Interviewer: The target is a KTSC domain-containing protein from Cyanobacteriota.

Target sequence: MQFNKLDLSNILAISHNDDYLAIAIDRGDRLDIIEIPAPKAAYEGLVQLNEIAASDSPELAASIDFYQLPGVQAEIPMLPVHSTMANSIGYDPDRHLLQIEFKNGSVYEYEGVDEETWEDLLSTNSPGGFYNREIKGNYRSRRLD

Starting binder: MPRIRRIRIKTEEEAQAFVSEIVDMLEDFIERKFGGRPRDARRFYRIVRAFNFALRESIREVYRRLEEEEREQ

Modelled complex:
């Protein structure tokens, strides 16, 4: 088993083999090697975190593709709305991504939506009307489901 | 020379607690390294939150599958 050395606090090294993630932790008086079942993507995520932490470049940190990490796209918190068009809406202010779950179950993501537009959508009495005027066709979008 | 202890976590509950511990260590590290650089710290917190969510969902699925395999024996 080969370990990849890390410099992330007391997390000294990681390894992934046979569907198990092994993490070496400095407890002070002992070294614990803890094995959990986890996908290789979890190991790769910790390696990426370590590379970013070792870098003083914010551009490297900005270049990480969060969509490659398992489950990242499901992390935008979705708020239920009272609308004939949508069940829920959510927003990621760091990536400027708006997500809308429509009544038919489809989920769309819109790029480049500023926080002001999100706040206006959140506060409107007519989410469907706002969507048709301000969102639909005005942003690059993709279907997530 | 510190002792080496190897632990293979057997239950989902223990694995989820271990993930909480890892996340706490990562967040503490972020504060120490980037506490004076709040924009960089926020980026790292986002990465750690994504890692936390993804790992917990994967752990839940793997332990569910392991329980199913045990019942089939």
């Amino acid at each position: 088993m080969q370990f990849n050395k890390l410099d992330l606090s007391n997390i000294l090294a990681i390894s992934h083999n046979d569907d198990y993630l092994a993490i070496a932790i400095d407890r002070g008086d002992r070294l614990d090697i803890i094995e959990i079942p986890a996908p290789k993507a979890a190991y790769e995520g910790l390696v990426q975190l370590n590379e970013i932490a070792a870098s003083d470049s914010p551009e490297l940190a900005a270049s990480i593709d969060f969509y490659q990490l398992p489950g990242v796209q499901a992390e935008i918190p979705m708020l239920p709305v009272h609308s004939t068009m949508a069940n829920s809406i959510g927003y990621d202010p760091d990536r400027h991504l708006l997500q809308i779950e429509f009544k038919n179950g489809s989920v769309y993501e819109y790029e480049g939506v500023d926080e002001e537009t999100w706040e206006d959508l959140l506060s409107t009495n007519s989410p469907g009307g706002f969507y048709n005027r301000e969102i639909k066709g005005n942003y690059r979008s993709r279907r997530l489901d | 020379m510190p002792r080496i202890r190897r632990i293979r976590i057997k239950t989902e509950e223990e694995a989820q607690a271990f993930v909480s511990e890892i996340v706490d260590m990562l967040e503490d590290f972020i504060e120490r390294k980037f506490g004076g650089r709040p924009r960089d710290a926020r980026r790292f917190y986002r990465i750690v939150r994504a890692f936390n969510f993804a790992l917990r969902e994967s752990i839940r699925e793997v332990y569910r599958r392991l329980e199913e395999e045990e019942r089939e024996q």

Designer: All structures and changes in binding described here are computed predictions, not measurements.

Interviewer: What happens with E21Y+S58D on the binder?

Designer: The modelled interface deteriorates sharply, with no reliable binding arrangement predicted. In the starting binder, Glu21 forms a salt bridge with target Arg27, and Ser58 rests against target Pro39. Breaking the charge pair or putting a charge beside proline could each be costly.

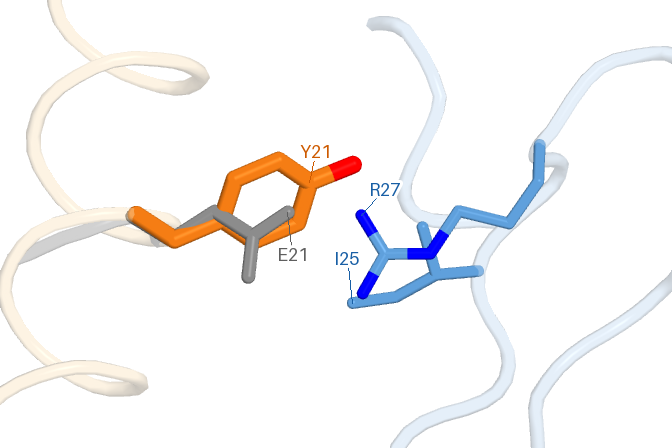
E21Y laid onto the starting pose near target Ile25 and Arg27, with the old side chain gray, the new one orange and target residues blue. These views use one predicted model apiece and draw its polar contacts as dashes; the description keeps to bonds found in a majority of the models.

Interviewer: And I9L+F44L?

Designer: The modelled interface improves, making this the current lead. The binder's Leu9 keeps target Ile34 but loses Ile36 and a backbone hydrogen bond to Glu35. On the binder's second helix, Leu44 meets target Leu49 and Ile52, where phenylalanine met Ile52 and Ala53. Either substitution could be responsible.

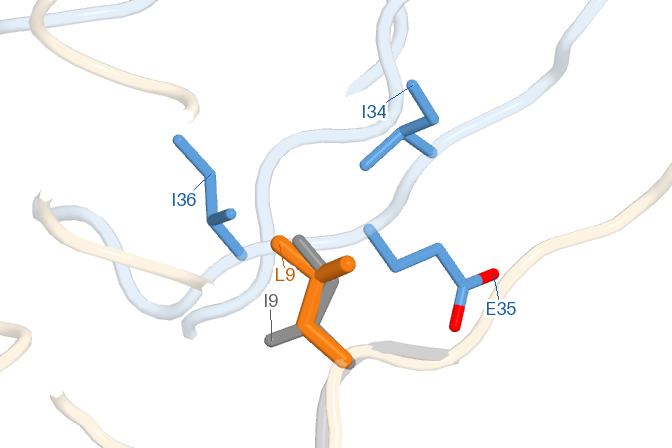
I9L beside target Ile34, Glu35 and Ile36, overlaid on the new pose.

Interviewer: What does adding I7V+R43K do?

Designer: The modelled interface is essentially unchanged, so the lead stays. The binder's shorter Val7 loses packing against target Asp32 and Ile34 but keeps its strand's backbone hydrogen bonds. Its Lys43 loses arginine's hydrogen bond to target Ala61. New contacts from binder Arg8 and Leu9 may compensate.

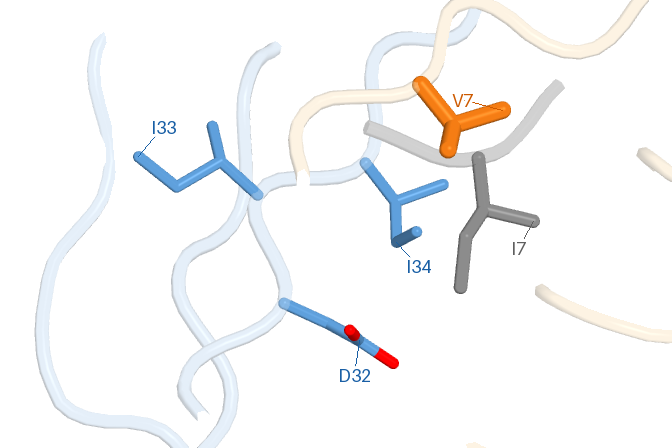
I7V beside target Asp32, Ile33 and Ile34.

Interviewer: How about M25L, in the first helix?

Designer: The modelled interface deteriorates. Methionine lies against target Asn10 and Ile11, while leucine reaches only Ile11. The longer, flexible chain probably follows this loop better.

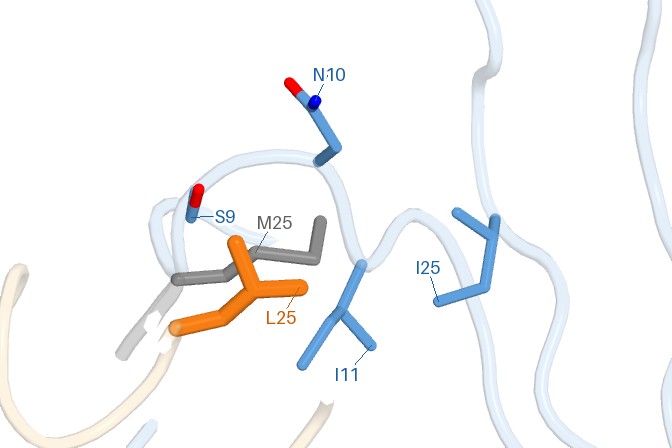
M25L near target Asn10 and Ile11.

Interviewer: And R5T+M25H?

Designer: That brings a large deterioration in the modelled interface. The binder's Thr5 keeps the backbone pairing but loses arginine's salt bridge to target Asp32 and its packing against Arg30. Histidine at binder position 25 only grazes the loop that methionine covers. Both losses may contribute.

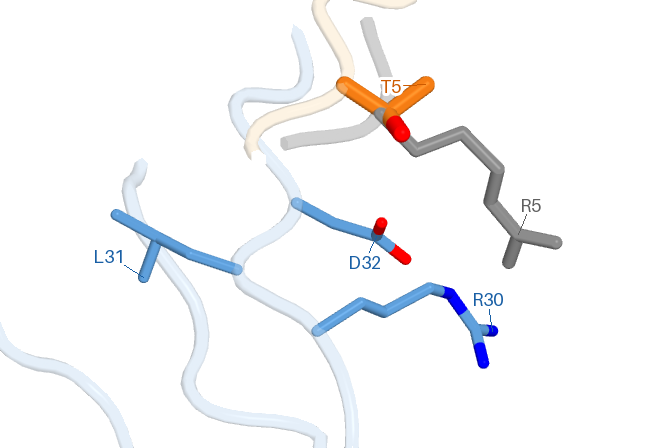
R5T beside target Arg30, Leu31 and Asp32.

Interviewer: What comes of F51H+A54I?

Designer: The modelled interface deteriorates. The binder's Phe51 sits among target Leu21, Ala42 and Leu46, a nonpolar patch that the more polar histidine leaves for Gly45 and Leu69. Its Ile54 loses alanine's contact with target Pro39, so the added bulk appears to buy little.

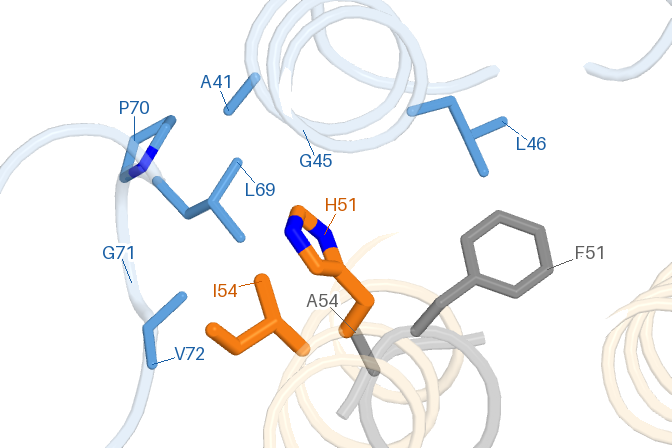
F51H+A54I near target Gly45, Leu46, Leu69 and Pro70.

Interviewer: What about R39K?

Designer: Here the modelled interface deteriorates too. Neither side chain at this second-helix position touches the target consistently, so the contacts don't explain it.

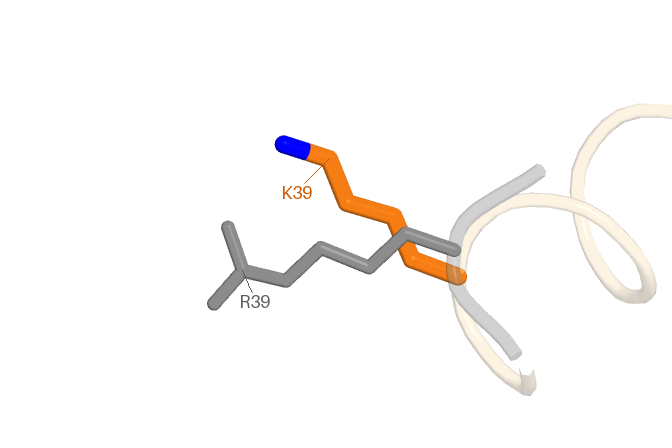
R39K, with no target residue near enough to draw.

Interviewer: And F29L+R42K?

Designer: With that pair, the modelled interface deteriorates. The binder's Phe29 spans target Leu8, Ser9 and Ala53, whereas leucine holds only Leu8. Binder position 42 has no stable contact either way. I suspect the lost ring, though the trial doesn't isolate it.

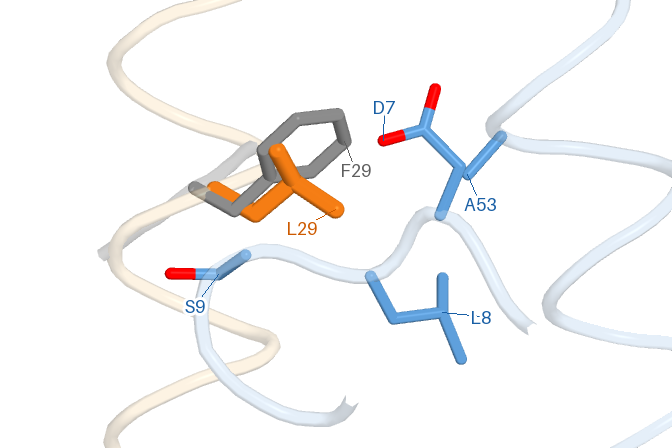
F29L near target Leu8, Ser9 and Ala53, overlaid on the new pose.

Interviewer: How does R32H+I47L fare?

Designer: The modelled interface deteriorates. The binder's His32 loses arginine's hydrogen bond to target Ser9, while its Leu47 touches target Leu49 and Phe66 just as isoleucine does. Histidine's shorter reach is a plausible cause, but leucine's shape could also matter.

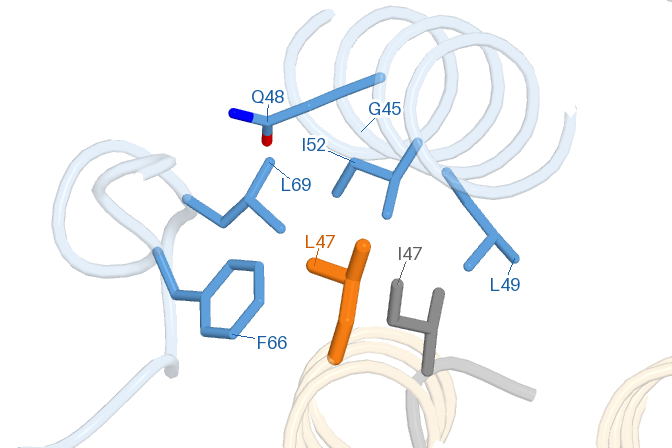
I47L near target Gly45, Leu49 and Phe66.

Interviewer: What follows from R8P+L26R?

Designer: The modelled interface deteriorates severely, and the binder has no dependable placement. In the current lead, Arg8 pairs with target Glu35, and Leu26 nestles among target Leu8, Ile11 and Leu46. Proline removes that salt bridge and restricts the backbone, while arginine would push a charge into a hydrophobic patch.

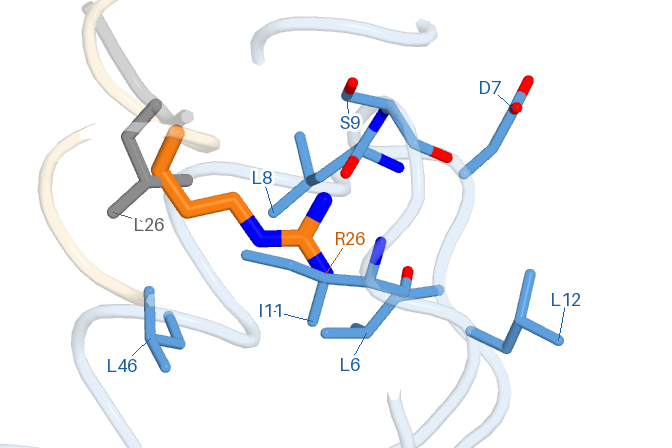
L26R laid onto the earlier pose near target Leu8, Ile11 and Leu46.

Interviewer: And L55F, in the second helix?

Designer: It makes the modelled interface deteriorate. Leucine touches target Ile36 and Ala38, but phenylalanine reaches Leu21 and Ala42 instead. The binder's Phe51 meanwhile loses target Leu21, suggesting that the two rings compete for space.

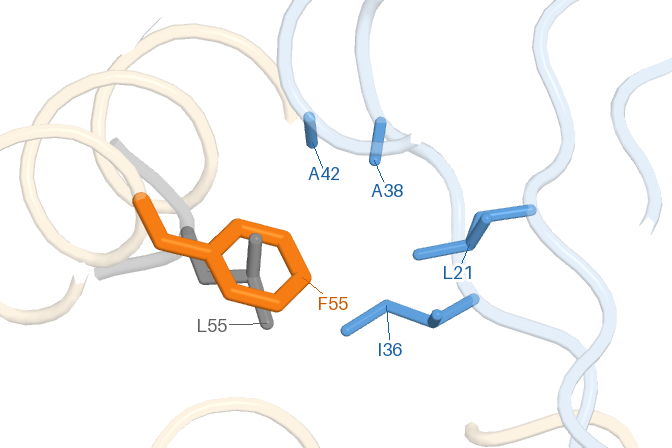
L55F among target Leu21, Ile36, Ala38 and Ala42.

Interviewer: What about F18L+F29R?

Designer: The modelled interface deteriorates, and the binder shifts. Its Leu18 keeps target Ile23, Ile34 and Ile36 but misses Ile25. Its Arg29 keeps target Leu8 but misses Ser9 and Ala53. Broad aromatic rings seem to cover these largely nonpolar surfaces better.

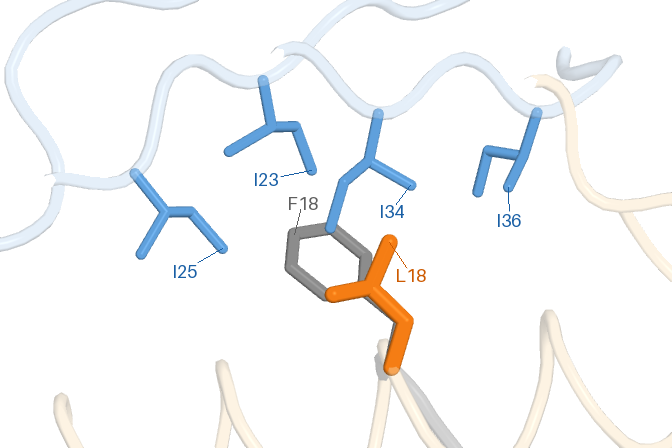
F18L among target Ile23, Ile25, Ile34 and Ile36, overlaid on the new pose.

Interviewer: And D40L+R43V?

Designer: The modelled interface improves, and both substitutions join the current lead. The binder's Asp40 only brushes target Pro58 and Ala61, and leucine likewise brushes Ile52 and Ala61. Its Val43 gives up arginine's contacts with target Ala61 and Ala62, hydrogen bond included, and grazes Ile64. Uncharged side chains may suit this nonpolar edge, but the contacts offer no clear explanation.

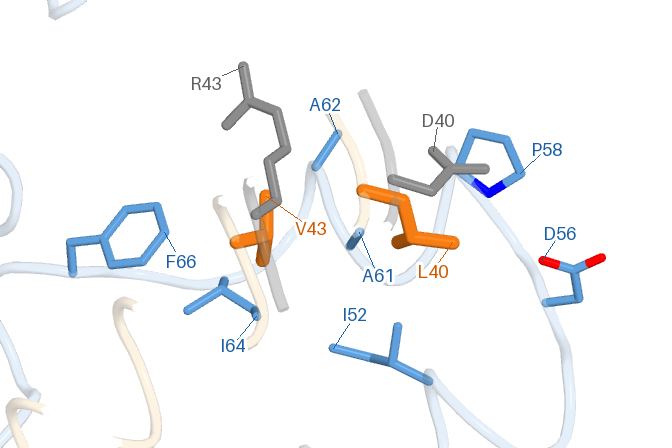
D40L+R43V near target Ile52, Pro58, Ala61 and Ile64.

Interviewer: What does A54Y do to that lead?

Designer: The modelled interface deteriorates. Alanine sits against target Pro39, whereas tyrosine lies on Pro70. The binder moves, and its Ile47 loses target Gly45. As with isoleucine earlier, this spot may lack room for bulk.

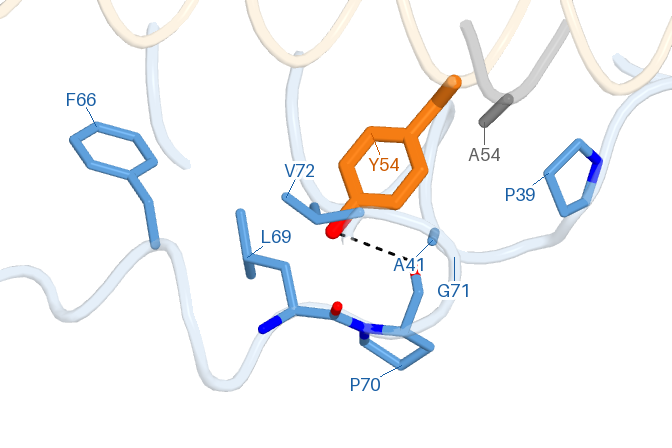
A54Y near target Pro39 and Pro70.

Interviewer: And I47Q?

Designer: Again the modelled interface deteriorates, with a shift in pose. Isoleucine contacts target Gly45 and Leu49, and glutamine contacts Leu49 and Phe66. Its polar amide is probably a poor match for those hydrophobic neighbours.

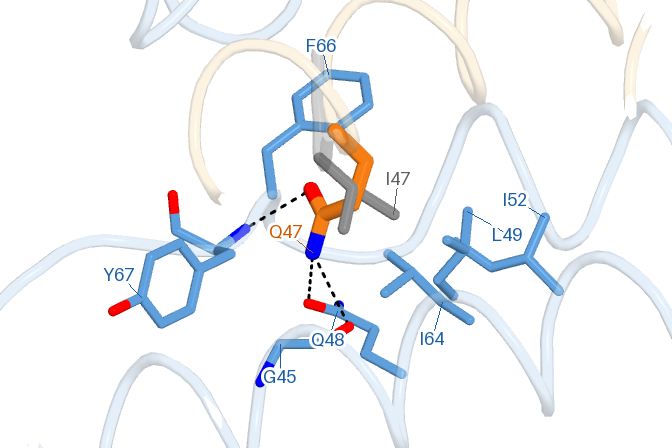
I47Q near target Gly45, Leu49 and Phe66.

Interviewer: How does E21W+F53H turn out?

Designer: The modelled interface deteriorates. The binder's Trp21 trades the salt bridge with target Arg27 for packing against Ile25. Its His53 hydrogen-bonds to the backbone of target Gly71, where phenylalanine has no lasting contact. But the pose shifts, and binder Ile22 loses target Ile23 and Ile25. The losses apparently outweigh the gains.

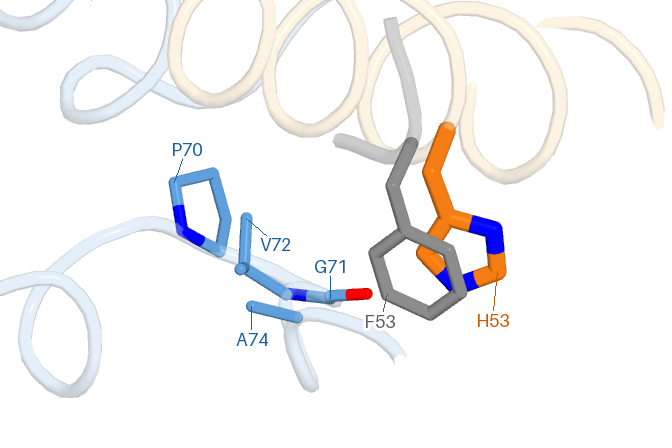
F53H near target Pro70, Gly71 and Val72.

Interviewer: What about L9V?

Designer: This substitution makes the modelled interface deteriorate. In the binder's loop, valine swaps target Ile34 for Ile36 and regains the backbone bond to Glu35. The binder also shifts, losing contacts with target Pro37 and Pro39. Valine, like the original isoleucine, branches next to the backbone, which may fit less well here.

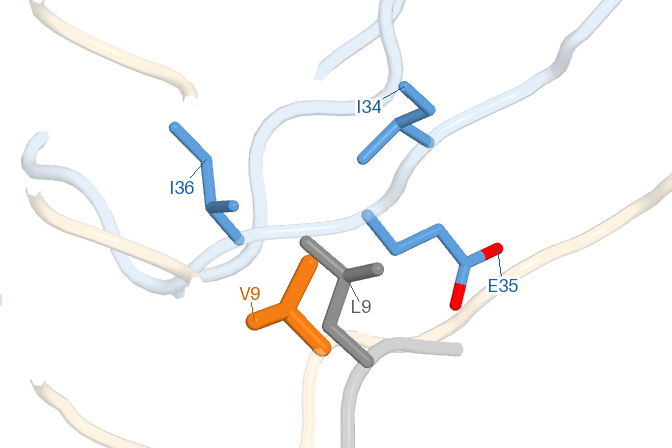
L9V beside target Ile34, Glu35 and Ile36.

Interviewer: And L55A?

Designer: The modelled interface improves, and this becomes the current lead. Leucine presses against target Ile36 and Ala38, while alanine only skims them and Pro37, and the pose shifts. Given the phenylalanine result, a small side chain may let the helix settle more comfortably.

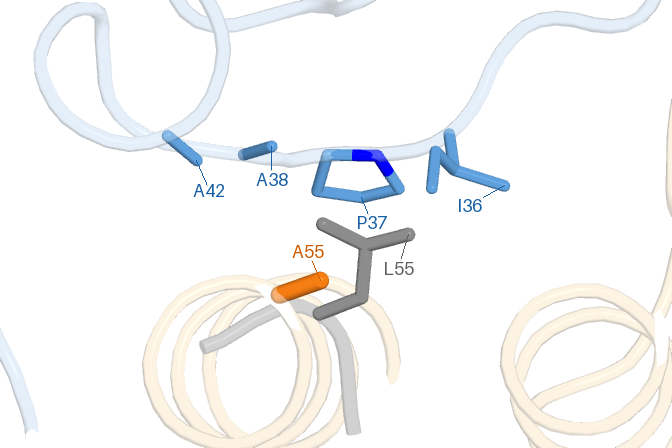
L55A near target Ile36, Pro37 and Ala38.

Interviewer: What happens with R3E?

Designer: The modelled interface holds about level, so the lead keeps arginine. Both residues make the same backbone hydrogen bond with target Leu31, which is presumably why reversing the charge matters little.

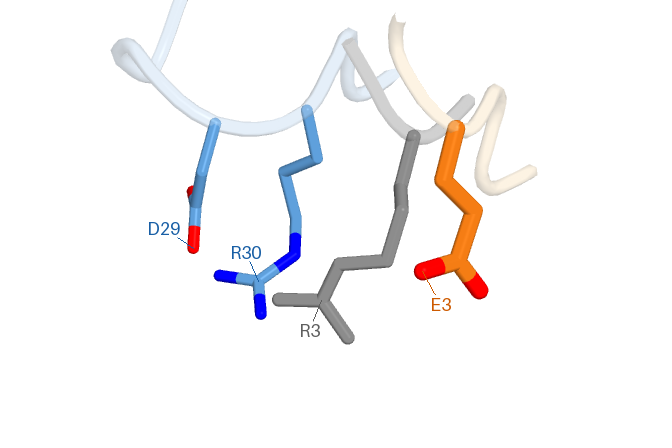
R3E near target Asp29 and Arg30.

Interviewer: Which design ranks best overall?

Designer: The one carrying I9L+D40L+R43V+F44L+L55A. Its modelled interface improves greatly on the start and is confidently predicted.

Its sequence: MPRIRRIRLKTEEEAQAFVSEIVDMLEDFIERKFGGRPRLARVLYRIVRAFNFAARESIREVYRRLEEEEREQ

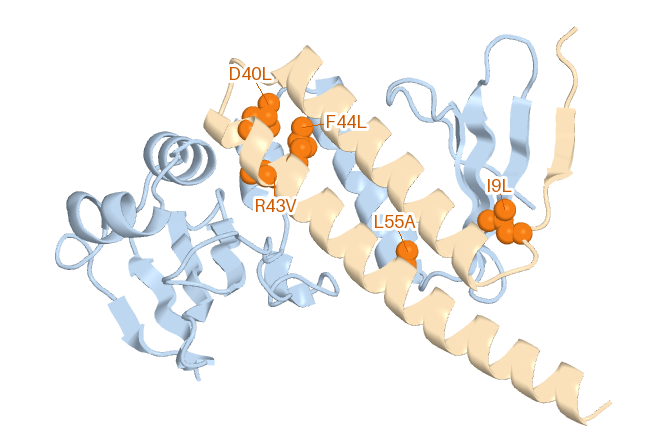
The final complex, with the target pale blue, the binder pale orange and side chains that differ from the start as orange spheres.

Interviewer: So what does this target want from a binder?

Designer: The predictions favor a binder strand paired with the backbone of target Leu31 and Ile33, plus two helices presenting hydrophobic faces. On the binder's first helix, that means aromatic Phe18 and Phe29, aliphatic Ile22 and Leu26, and flexible Met25. On its second, Leu44, Ile47 and Phe51 cover the target's helix, with small alanines at 54 and 55. Leucine is favored at binder position 9, and nonpolar residues at 40 and 43 as a pair.

They also favor keeping the salt bridges from binder Arg5 and Glu21 to target Asp32 and Arg27, although that evidence, like that for the rings, comes from paired substitutions. They disfavor bulk at binder positions 54 and 55, and polar or charged side chains in the hydrophobic face.